# Fitting a helical minibinder to A-kinase anchor protein 18

A-kinase anchor protein 18 is a scaffold that helps position protein kinase A within cells. The target here comes from placental mammals, and its sequence may cover only part of the protein.

The site combines a long helix rich in leucine and valine, neighbouring strands, and a helix bearing several acidic side chains. The binder has 89 residues arranged in three helices.

Target sequence: DIPQVNSKRSKENELIKSDQIKKRKKKKDYQPNYFLSIPITNKKITGGIKILQNAIIQQDERLAKAMVGDGSFHITLLVMQLLNEDEVNIGIDALLELKPSIEEILKGKHLVLPFQGIDTFGSQVGFVKLAEGEHIKPLLEIAEAAKRTFQEKGILAGENRSFKPHLTFMKLSKAPVLRKKGVKKIEPGLYEKFINHRFGEEMFYRIDLCSMLKEKRSDGYYHCESSVVIGEKDGGEPEDAELVRLSKRLVENAVLKAVQQYLEETQNKKQPGEGNAVKTEEADGNGSDNNRK

Starting binder: MTDEELFERLLEQFKQSLQAIALDYLRARRDGVSADEAFAALVRDVEEALRGNARRARRLSPGYQADLLRIHEFRAEILEEMVREMERQ

In silico complex, binder last:
Amino acid sequence: DIPQVNSKRSKENELIKSDQIKKRKKKKDYQPNYFLSIPITNKKITGGIKILQNAIIQQDERLAKAMVGDGSFHITLLVMQLLNEDEVNIGIDALLELKPSIEEILKGKHLVLPFQGIDTFGSQVGFVKLAEGEHIKPLLEIAEAAKRTFQEKGILAGENRSFKPHLTFMKLSKAPVLRKKGVKKIEPGLYEKFINHRFGEEMFYRIDLCSMLKEKRSDGYYHCESSVVIGEKDGGEPEDAELVRLSKRLVENAVLKAVQQYLEETQNKKQPGEGNAVKTEEADGNGSDNNRK
Amino acid sequence: MTDEELFERLLEQFKQSLQAIALDYLRARRDGVSADEAFAALVRDVEEALRGNARRARRLSPGYQADLLRIHEFRAEILEEMVREMERQ
Repeated sequence: DIPQVNSKRSKENELIKSDQIKKRKKKKDYQPNYFLSIPITNKKITGGIKILQNAIIQQDERLAKAMVGDGSFHITLLVMQLLNEDEVNIGIDALLELKPSIEEILKGKHLVLPFQGIDTFGSQVGFVKLAEGEHIKPLLEIAEAAKRTFQEKGILAGENRSFKPHLTFMKLSKAPVLRKKGVKKIEPGLYEKFINHRFGEEMFYRIDLCSMLKEKRSDGYYHCESSVVIGEKDGGEPEDAELVRLSKRLVENAVLKAVQQYLEETQNKKQPGEGNAVKTEEADGNGSDNNRK
Repeated sequence: MTDEELFERLLEQFKQSLQAIALDYLRARRDGVSADEAFAALVRDVEEALRGNARRARRLSPGYQADLLRIHEFRAEILEEMVREMERQ
């Protein structure tokens, strides 16, 4: 006897109607404000990028304001529009549903992302390239699965865009004043020393649902609504996979302990200890609406 | 979706967030961030995750919402013990 069956059906009907409305407005009002982030935090990579950024700044100090900050390095897997709390909740649900799809694509193997070389988009965005290799096909499949999963939930996501994985280290748009000072393009000579540099490898271990617009965290990373951690691994895995498994075990144990303590306290209050008057919350009302298991 | 199913889903979403936060802590300590700095970040991030989870709990009927929020009352004790166990690893 689950009293909330009608609530579930009502929510699904609202999602269906929302899909039809968004489909009609898609091209007029689409402005992405959220994205799925694959964070890049390996110190070899981020340290190499800091060296690159400093070398560019030494050539032209005006470019300092165009640099992506430490803590913000990532690959964008998907961009999307989420306009209110309900849509953010749908995005969080979609991210959780994406996790098993990714695990099926990876089939128990880990995905390692090598970064080598520099390029630009339109001389406006400087990025470290994702090197070619066998990791490309699974990454593209993951991006397509992400796009499909979010679009099936009615979210405007990845509309009219191909997935081009890249690790941005500078954007001229971050410092509009540079245009007034005559800086209109990222000149290739600025990064020539790094054109073939091997920055390192990052294990694909996590996807975050991040806001483009909300205030960044104190460590420089984006405001994150939700995360999923990817992946058990097979075979000779780097030590990161052991940390992933440890983190899962420790959190599951901590949450289980908290749940068990709560249930034990609740049962004690409903049994002989109910005379312990908790004035704020349990003195009343648990019986009729509380469908405890 | 029943309230029971939604409750389990929100708990799983919360566990995923905590796992990401724990992983951040473990990687920071491996990379030489001091225990004090890493712990301060862990506490801050867990508090933000709890606030987000509380907002999302509004999707539940009042009884299930109260149950989810009461579990969070033990977070500090459990997470502090979790950190101590991680440091012993």

All structures and outcomes here are computed rather than measured, with each effect judged by comparing predicted interfaces. Every candidate is built from and compared with the template, the best design so far. Residues belong to the binder unless marked as the target's.

## The first helix and its surroundings

What happens with Gln19 to Ser and Tyr64 to Ile?

Prediction: The candidate comes out far behind the template. Gln19, in the first helix, hydrogen-bonds to the target's Ser247 and Val244 backbone, while Tyr64 has no steady partner. Serine may be too short to replace those bonds, but the new binder cannot be placed reliably, and neither substitution is isolated.

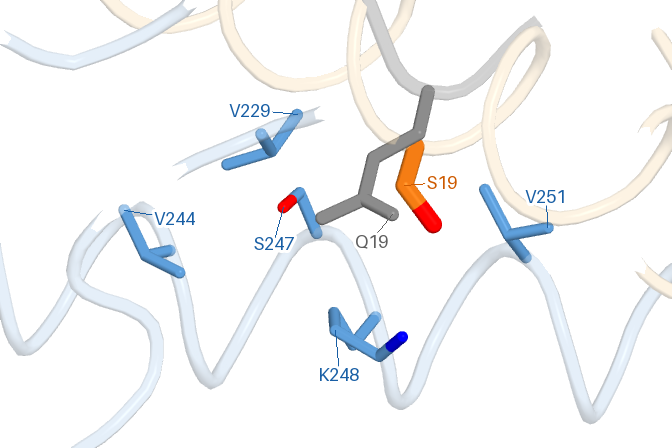
Gln19 to Ser, with the old side chain gray, the new one orange, and target residues including Val244, Ser247 and Lys248 blue. The close-ups each come from a single predicted structure, whose polar contacts are dashed; only those that persist from model to model count as bonds in the text.

Does Arg9 to Lys make a difference?

Prediction: It is expected to reduce affinity. Early in the first helix, Arg9 forms salt bridges with target Asp93 and Glu97. Lysine keeps the charge but holds neither, and the binder sits differently, suggesting that arginine's broad, forked tip matters.

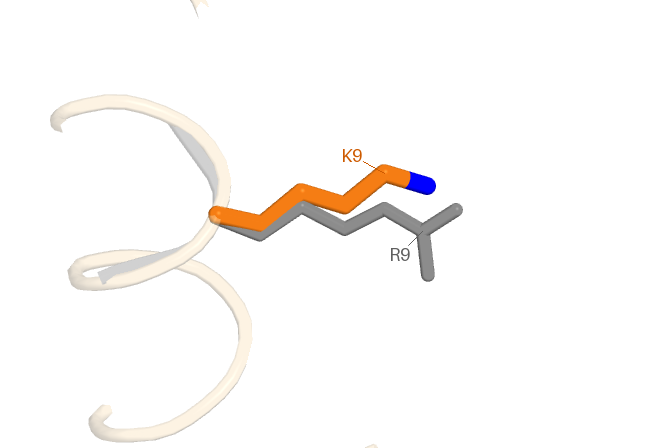
Arg9 to Lys, with the old binder overlaid on the new pose and no target residue near enough to show.

How about Asp24 to Gln with Arg59 to Leu?

Prediction: This pair scores far below the template, with no dependable placement. It removes the charges behind salt bridges from Asp24 to target Arg206 and from second-helix Arg59 to target Asp93. Either loss could be responsible.

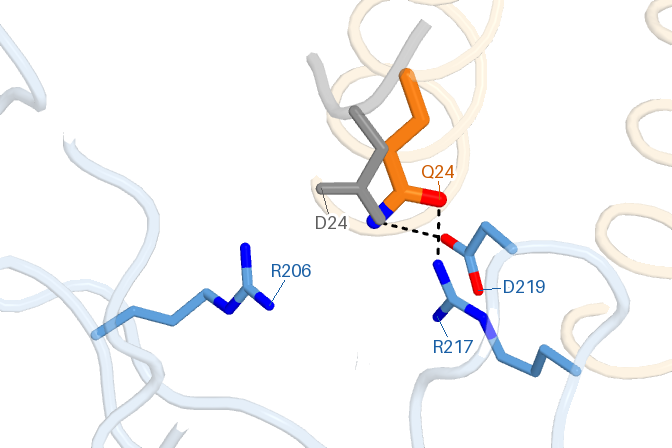
Asp24 to Gln beside target Arg206, Arg217 and Asp219.

What follows from Ala20 to Glu and Ala22 to Trp?

Prediction: Expected affinity falls sharply. Ala20 lies against target Arg206, with a backbone hydrogen bond, while Ala22 grazes target Ser247 and Val251. Larger side chains may crowd this stretch, though the resulting pose is too uncertain to tell.

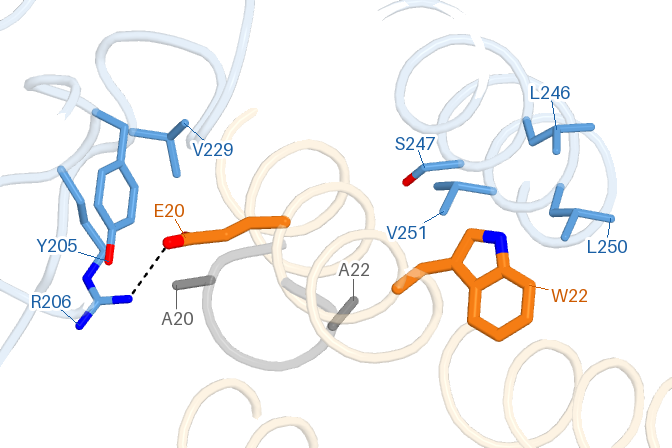
Ala20 to Glu and Ala22 to Trp among target residues including Arg206, Ser247 and Val251.

And Arg59 to Lys alone?

Prediction: It comes out behind. The contact with target Asn89 and the salt bridge to target Asp93 disappear, and the binder adopts another pose. Positive charge alone again seems insufficient beside this acidic helix.

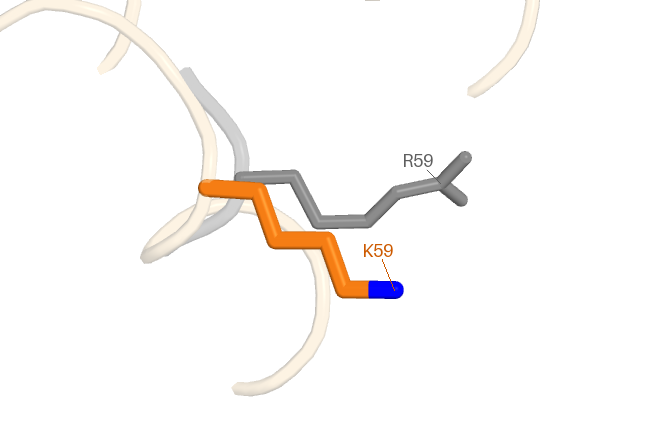
Arg59 to Lys, with the old binder superimposed on the new pose and no target residue in range.

## The second helix and the start of the third

What does Arg70 to Asn do?

Prediction: It scores about level with the template. Third-helix Arg70 rests against target Tyr262 but near the like charge of target Lys269. Asparagine makes no lasting contact, and the shifted binder loses contacts at Gln13 and Ala20. Reduced repulsion may offset these losses.

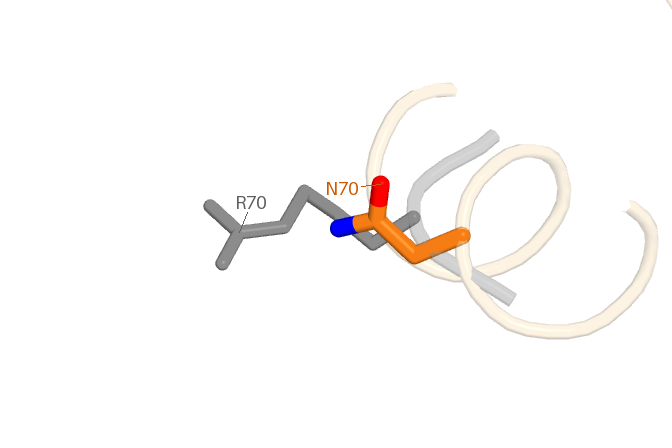
Arg70 to Asn, with the old binder overlaid on the new pose and no target residue close enough to draw.

How do Ala41 to Arg and Gly63 to Glu fare?

Prediction: Together they come out far ahead and become the template. Position 41, in the second helix, has no steady target contact before or after, and position 63, in the third, loses a faint one with target Asn290. The benefit may be indirect: as the binder shifts, Arg70 gains a salt bridge to target Glu265, Gln19 meets target Val251, and Arg75 meets target Val255. Neither substitution can be credited alone.

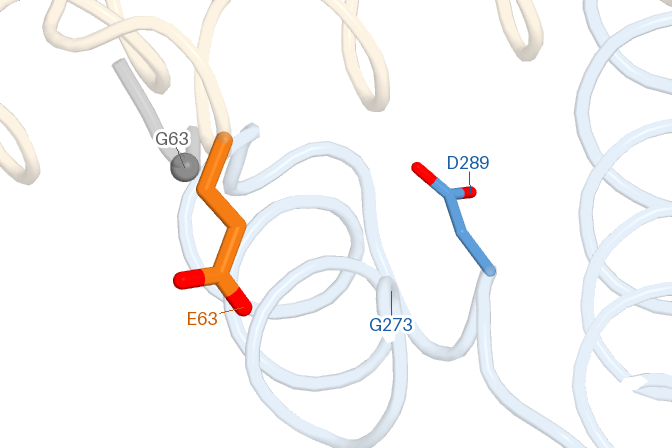
Gly63 to Glu with target Gly273 and Asp289.

## The glutamines of the first helix

What is the effect of Gln16 to Asp?

Prediction: It is expected to hurt. Gln16 contacts the target's Lys99 and Val228 and hydrogen-bonds to its Val229 backbone. Aspartate gains a salt bridge to target Lys99 but loses that hydrogen bond, and the binder shifts. Glutamine's ability to donate a hydrogen bond probably matters more than the charge pairing.

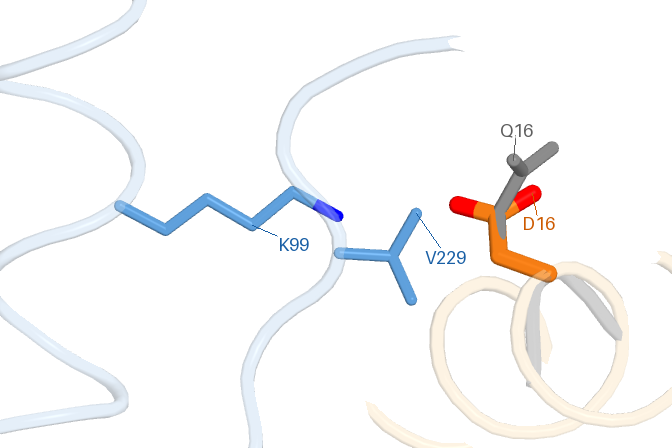
Gln16 to Asp near target Lys99 and Val229, with the old binder overlaid on the new pose.

Where does Gln19 to Arg land?

Prediction: Roughly even, so the template stays. Hydrogen bonds to target Glu232 and Ser247 give way to salt bridges with target Glu232 and Glu252. Other salt bridges appear while third-helix contacts are lost, an apparently balanced trade.

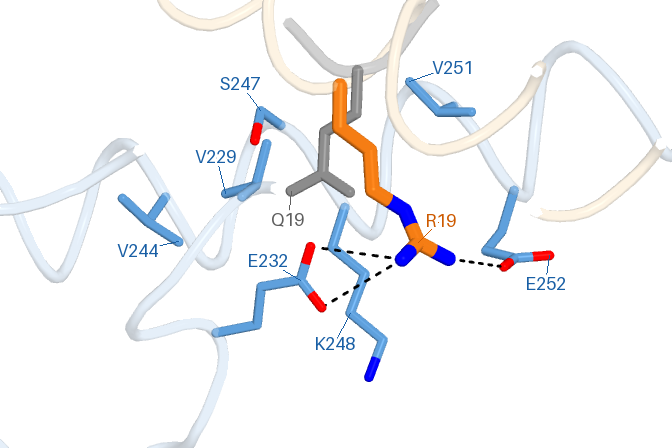
Gln19 to Arg among target residues including Glu232, Lys248 and Glu252.

## The third helix along the target's long helix

What comes of Met82 to Gln?

Prediction: It is expected to enhance affinity, and it joins the template. Methionine lies against target Leu250, Asn253 and Ala254. Glutamine stays against the target's Leu250 and Asn253 and hydrogen-bonds to both, reaching the leucine's backbone. An amide seems to suit this partly polar spot, although Gln19 loses its bond to target Ser247.

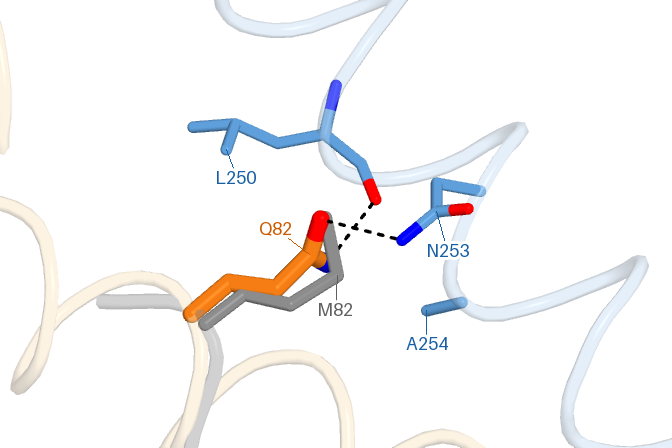
Met82 to Gln beside target Leu250, Asn253 and Ala254.

How does Arg75 to Ala compare?

Prediction: It scores above the template and is carried forward. Alanine keeps the contact with target Val255 but gives up target Ala258. Meanwhile Lys15 reaches target Val251, Ile71 reaches target Val259, and Gln19 regains its bond to target Ser247. A small, uncharged side chain may let the helices settle against this nonpolar surface.

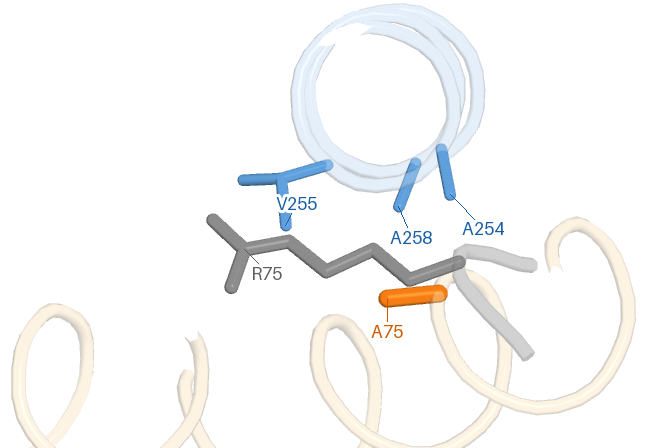
Arg75 to Ala facing target Ala254, Val255 and Ala258.

What about Phe74 to Arg?

Prediction: Little changes, and the template keeps phenylalanine. Its ring touches target Ala258, Gln261, Tyr262 and Glu265. Arginine loses the last two but hydrogen-bonds to target Gln261, which may compensate.

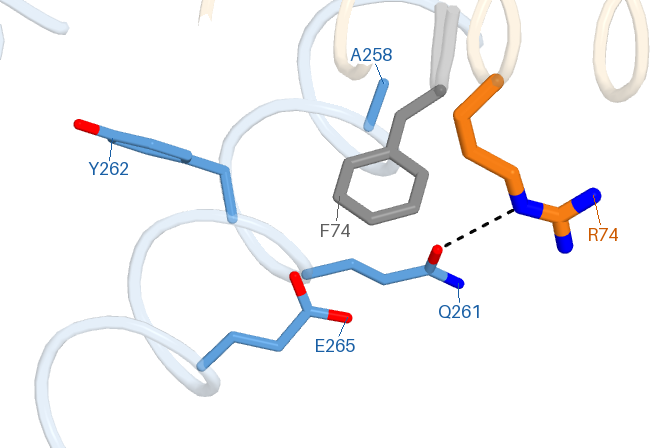
Phe74 to Arg with target Ala258, Gln261, Tyr262 and Glu265.

Does Ile78 to Phe alter the picture?

Prediction: The candidate roughly ties and is not adopted. Both side chains cover target Ala254, Lys257 and Ala258. The ring also reaches target Gln261, so there appears to be room for bulk but little reward.

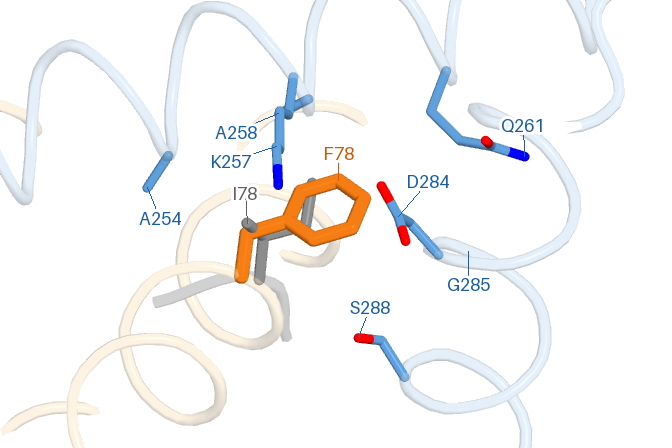
Ile78 to Phe near target residues including Ala254, Lys257, Ala258 and Gln261.

## The middle of the first helix and outlying positions

What do Gln19 to Glu and Tyr64 to Ala bring?

Prediction: They score below the template. Glu19 forms a salt bridge with target Lys248 but loses the hydrogen bonds to target Glu232 and Ser247. An acid may sit poorly near that glutamate. Position 64 has no steady contact either way, though an indirect effect remains possible.

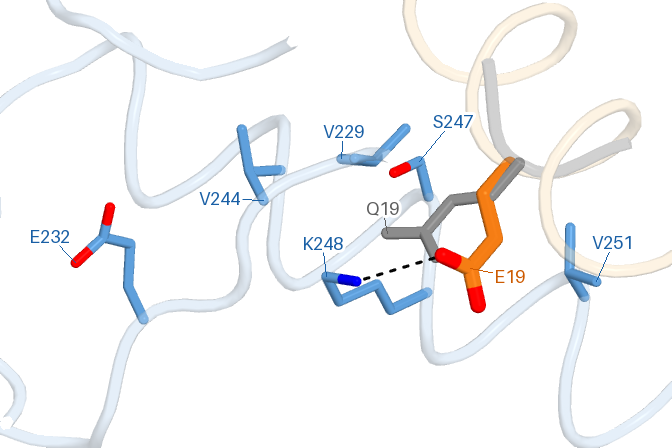
Gln19 to Glu among target residues including Glu232, Ser247 and Lys248.

How does Ala22 to Val turn out?

Prediction: Expected affinity is about unchanged, and alanine stays. Either residue touches target Ser247, so modest extra bulk seems tolerated. New contacts from Leu79 to target Val251 and Ala254 bring no clear advantage.

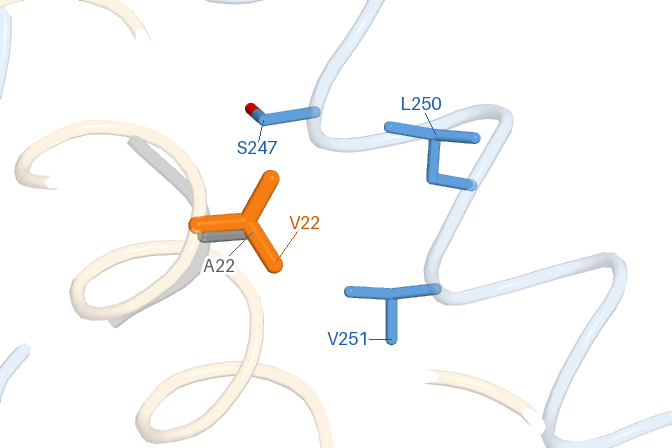
Ala22 to Val beside target Ser247, Leu250 and Val251.

What if Gln16 to Glu accompanies Asp67 to Gly?

Prediction: The combination is expected to hurt badly. Like aspartate, Glu16 pairs with target Lys99 and loses the backbone bond to target Val229. In the third helix, Gly67 gives up a hydrogen bond to target Tyr262. The binder shifts and Arg9 loses its salt bridges. Both substitutions may contribute.

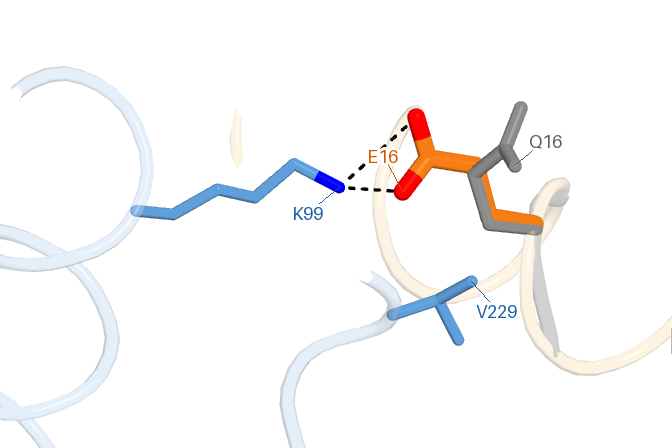
Gln16 to Glu near target Lys99 and Val229, with the old binder superimposed on the new pose.

And Gln19 to Glu with Arg59 to Pro?

Prediction: This candidate falls far behind. Glu19 again lacks glutamine's hydrogen bonds, now without a salt bridge in return. Arg59 only brushes target Asn89 and Asp93 in this template, and proline makes no steady contact. Proline may also disturb the second helix, but its share cannot be separated out.

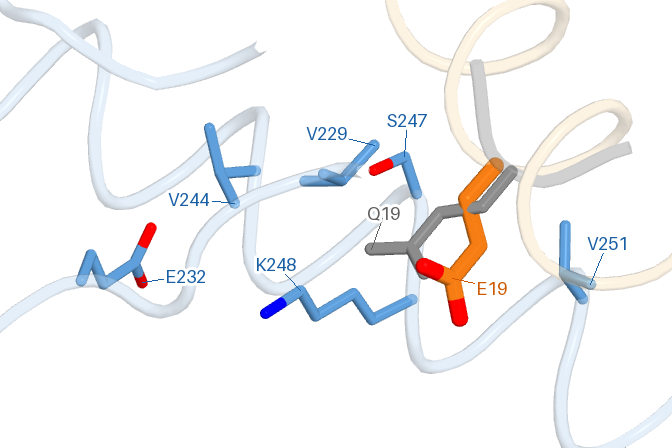
Gln19 to Glu with target residues including Glu232, Lys248 and Val251.

## The whole interface

The best design carries Ala41 to Arg, Gly63 to Glu, Arg75 to Ala and Met82 to Gln. It comes out far ahead of the start in the prediction, with a confidently modelled interface.

Final binder: MTDEELFERLLEQFKQSLQAIALDYLRARRDGVSADEAFARLVRDVEEALRGNARRARRLSPEYQADLLRIHEFAAEILEEQVREMERQ

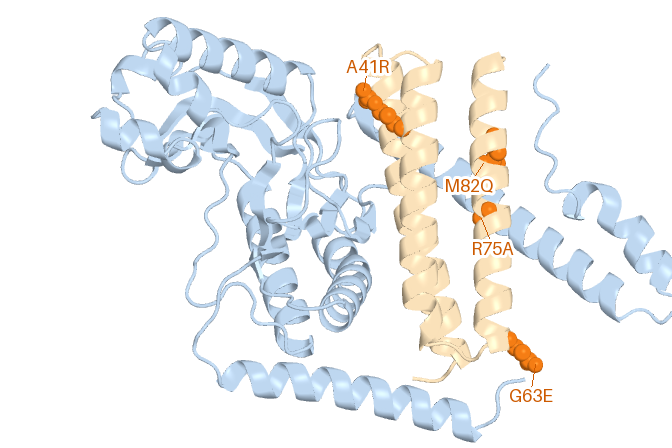
The final complex, with the target pale blue, the binder pale orange and the substituted side chains as orange spheres.

The predictions favor a first helix that combines nonpolar packing with well-placed polar groups. Leu18, Leu23 and Leu26 cover the target's long helix. Arg9 pairs with target Asp93 and Glu97, Asp24 with target Arg206, and Arg27 and Arg30 with target Asp240, though of all these only Arg9 is tested alone. Position 16 favors glutamine, while position 19 accepts glutamine or arginine, both long hydrogen-bond donors.

Along the third helix, the predictions favor a small residue at 75 and an amide at 82, with more freedom at 70, 74 and 78. Arg41 and Glu63 are favored as a pair, despite lacking steady target contacts.

They argue against acids at 16 and probably 19, and against lysine in place of arginine at 9 or 59. On the less certain evidence of paired substitutions, they also discourage serine at 19, large side chains at 20 and 22 together, loss of the acid at 24, leucine or proline at 59, and glycine at 67.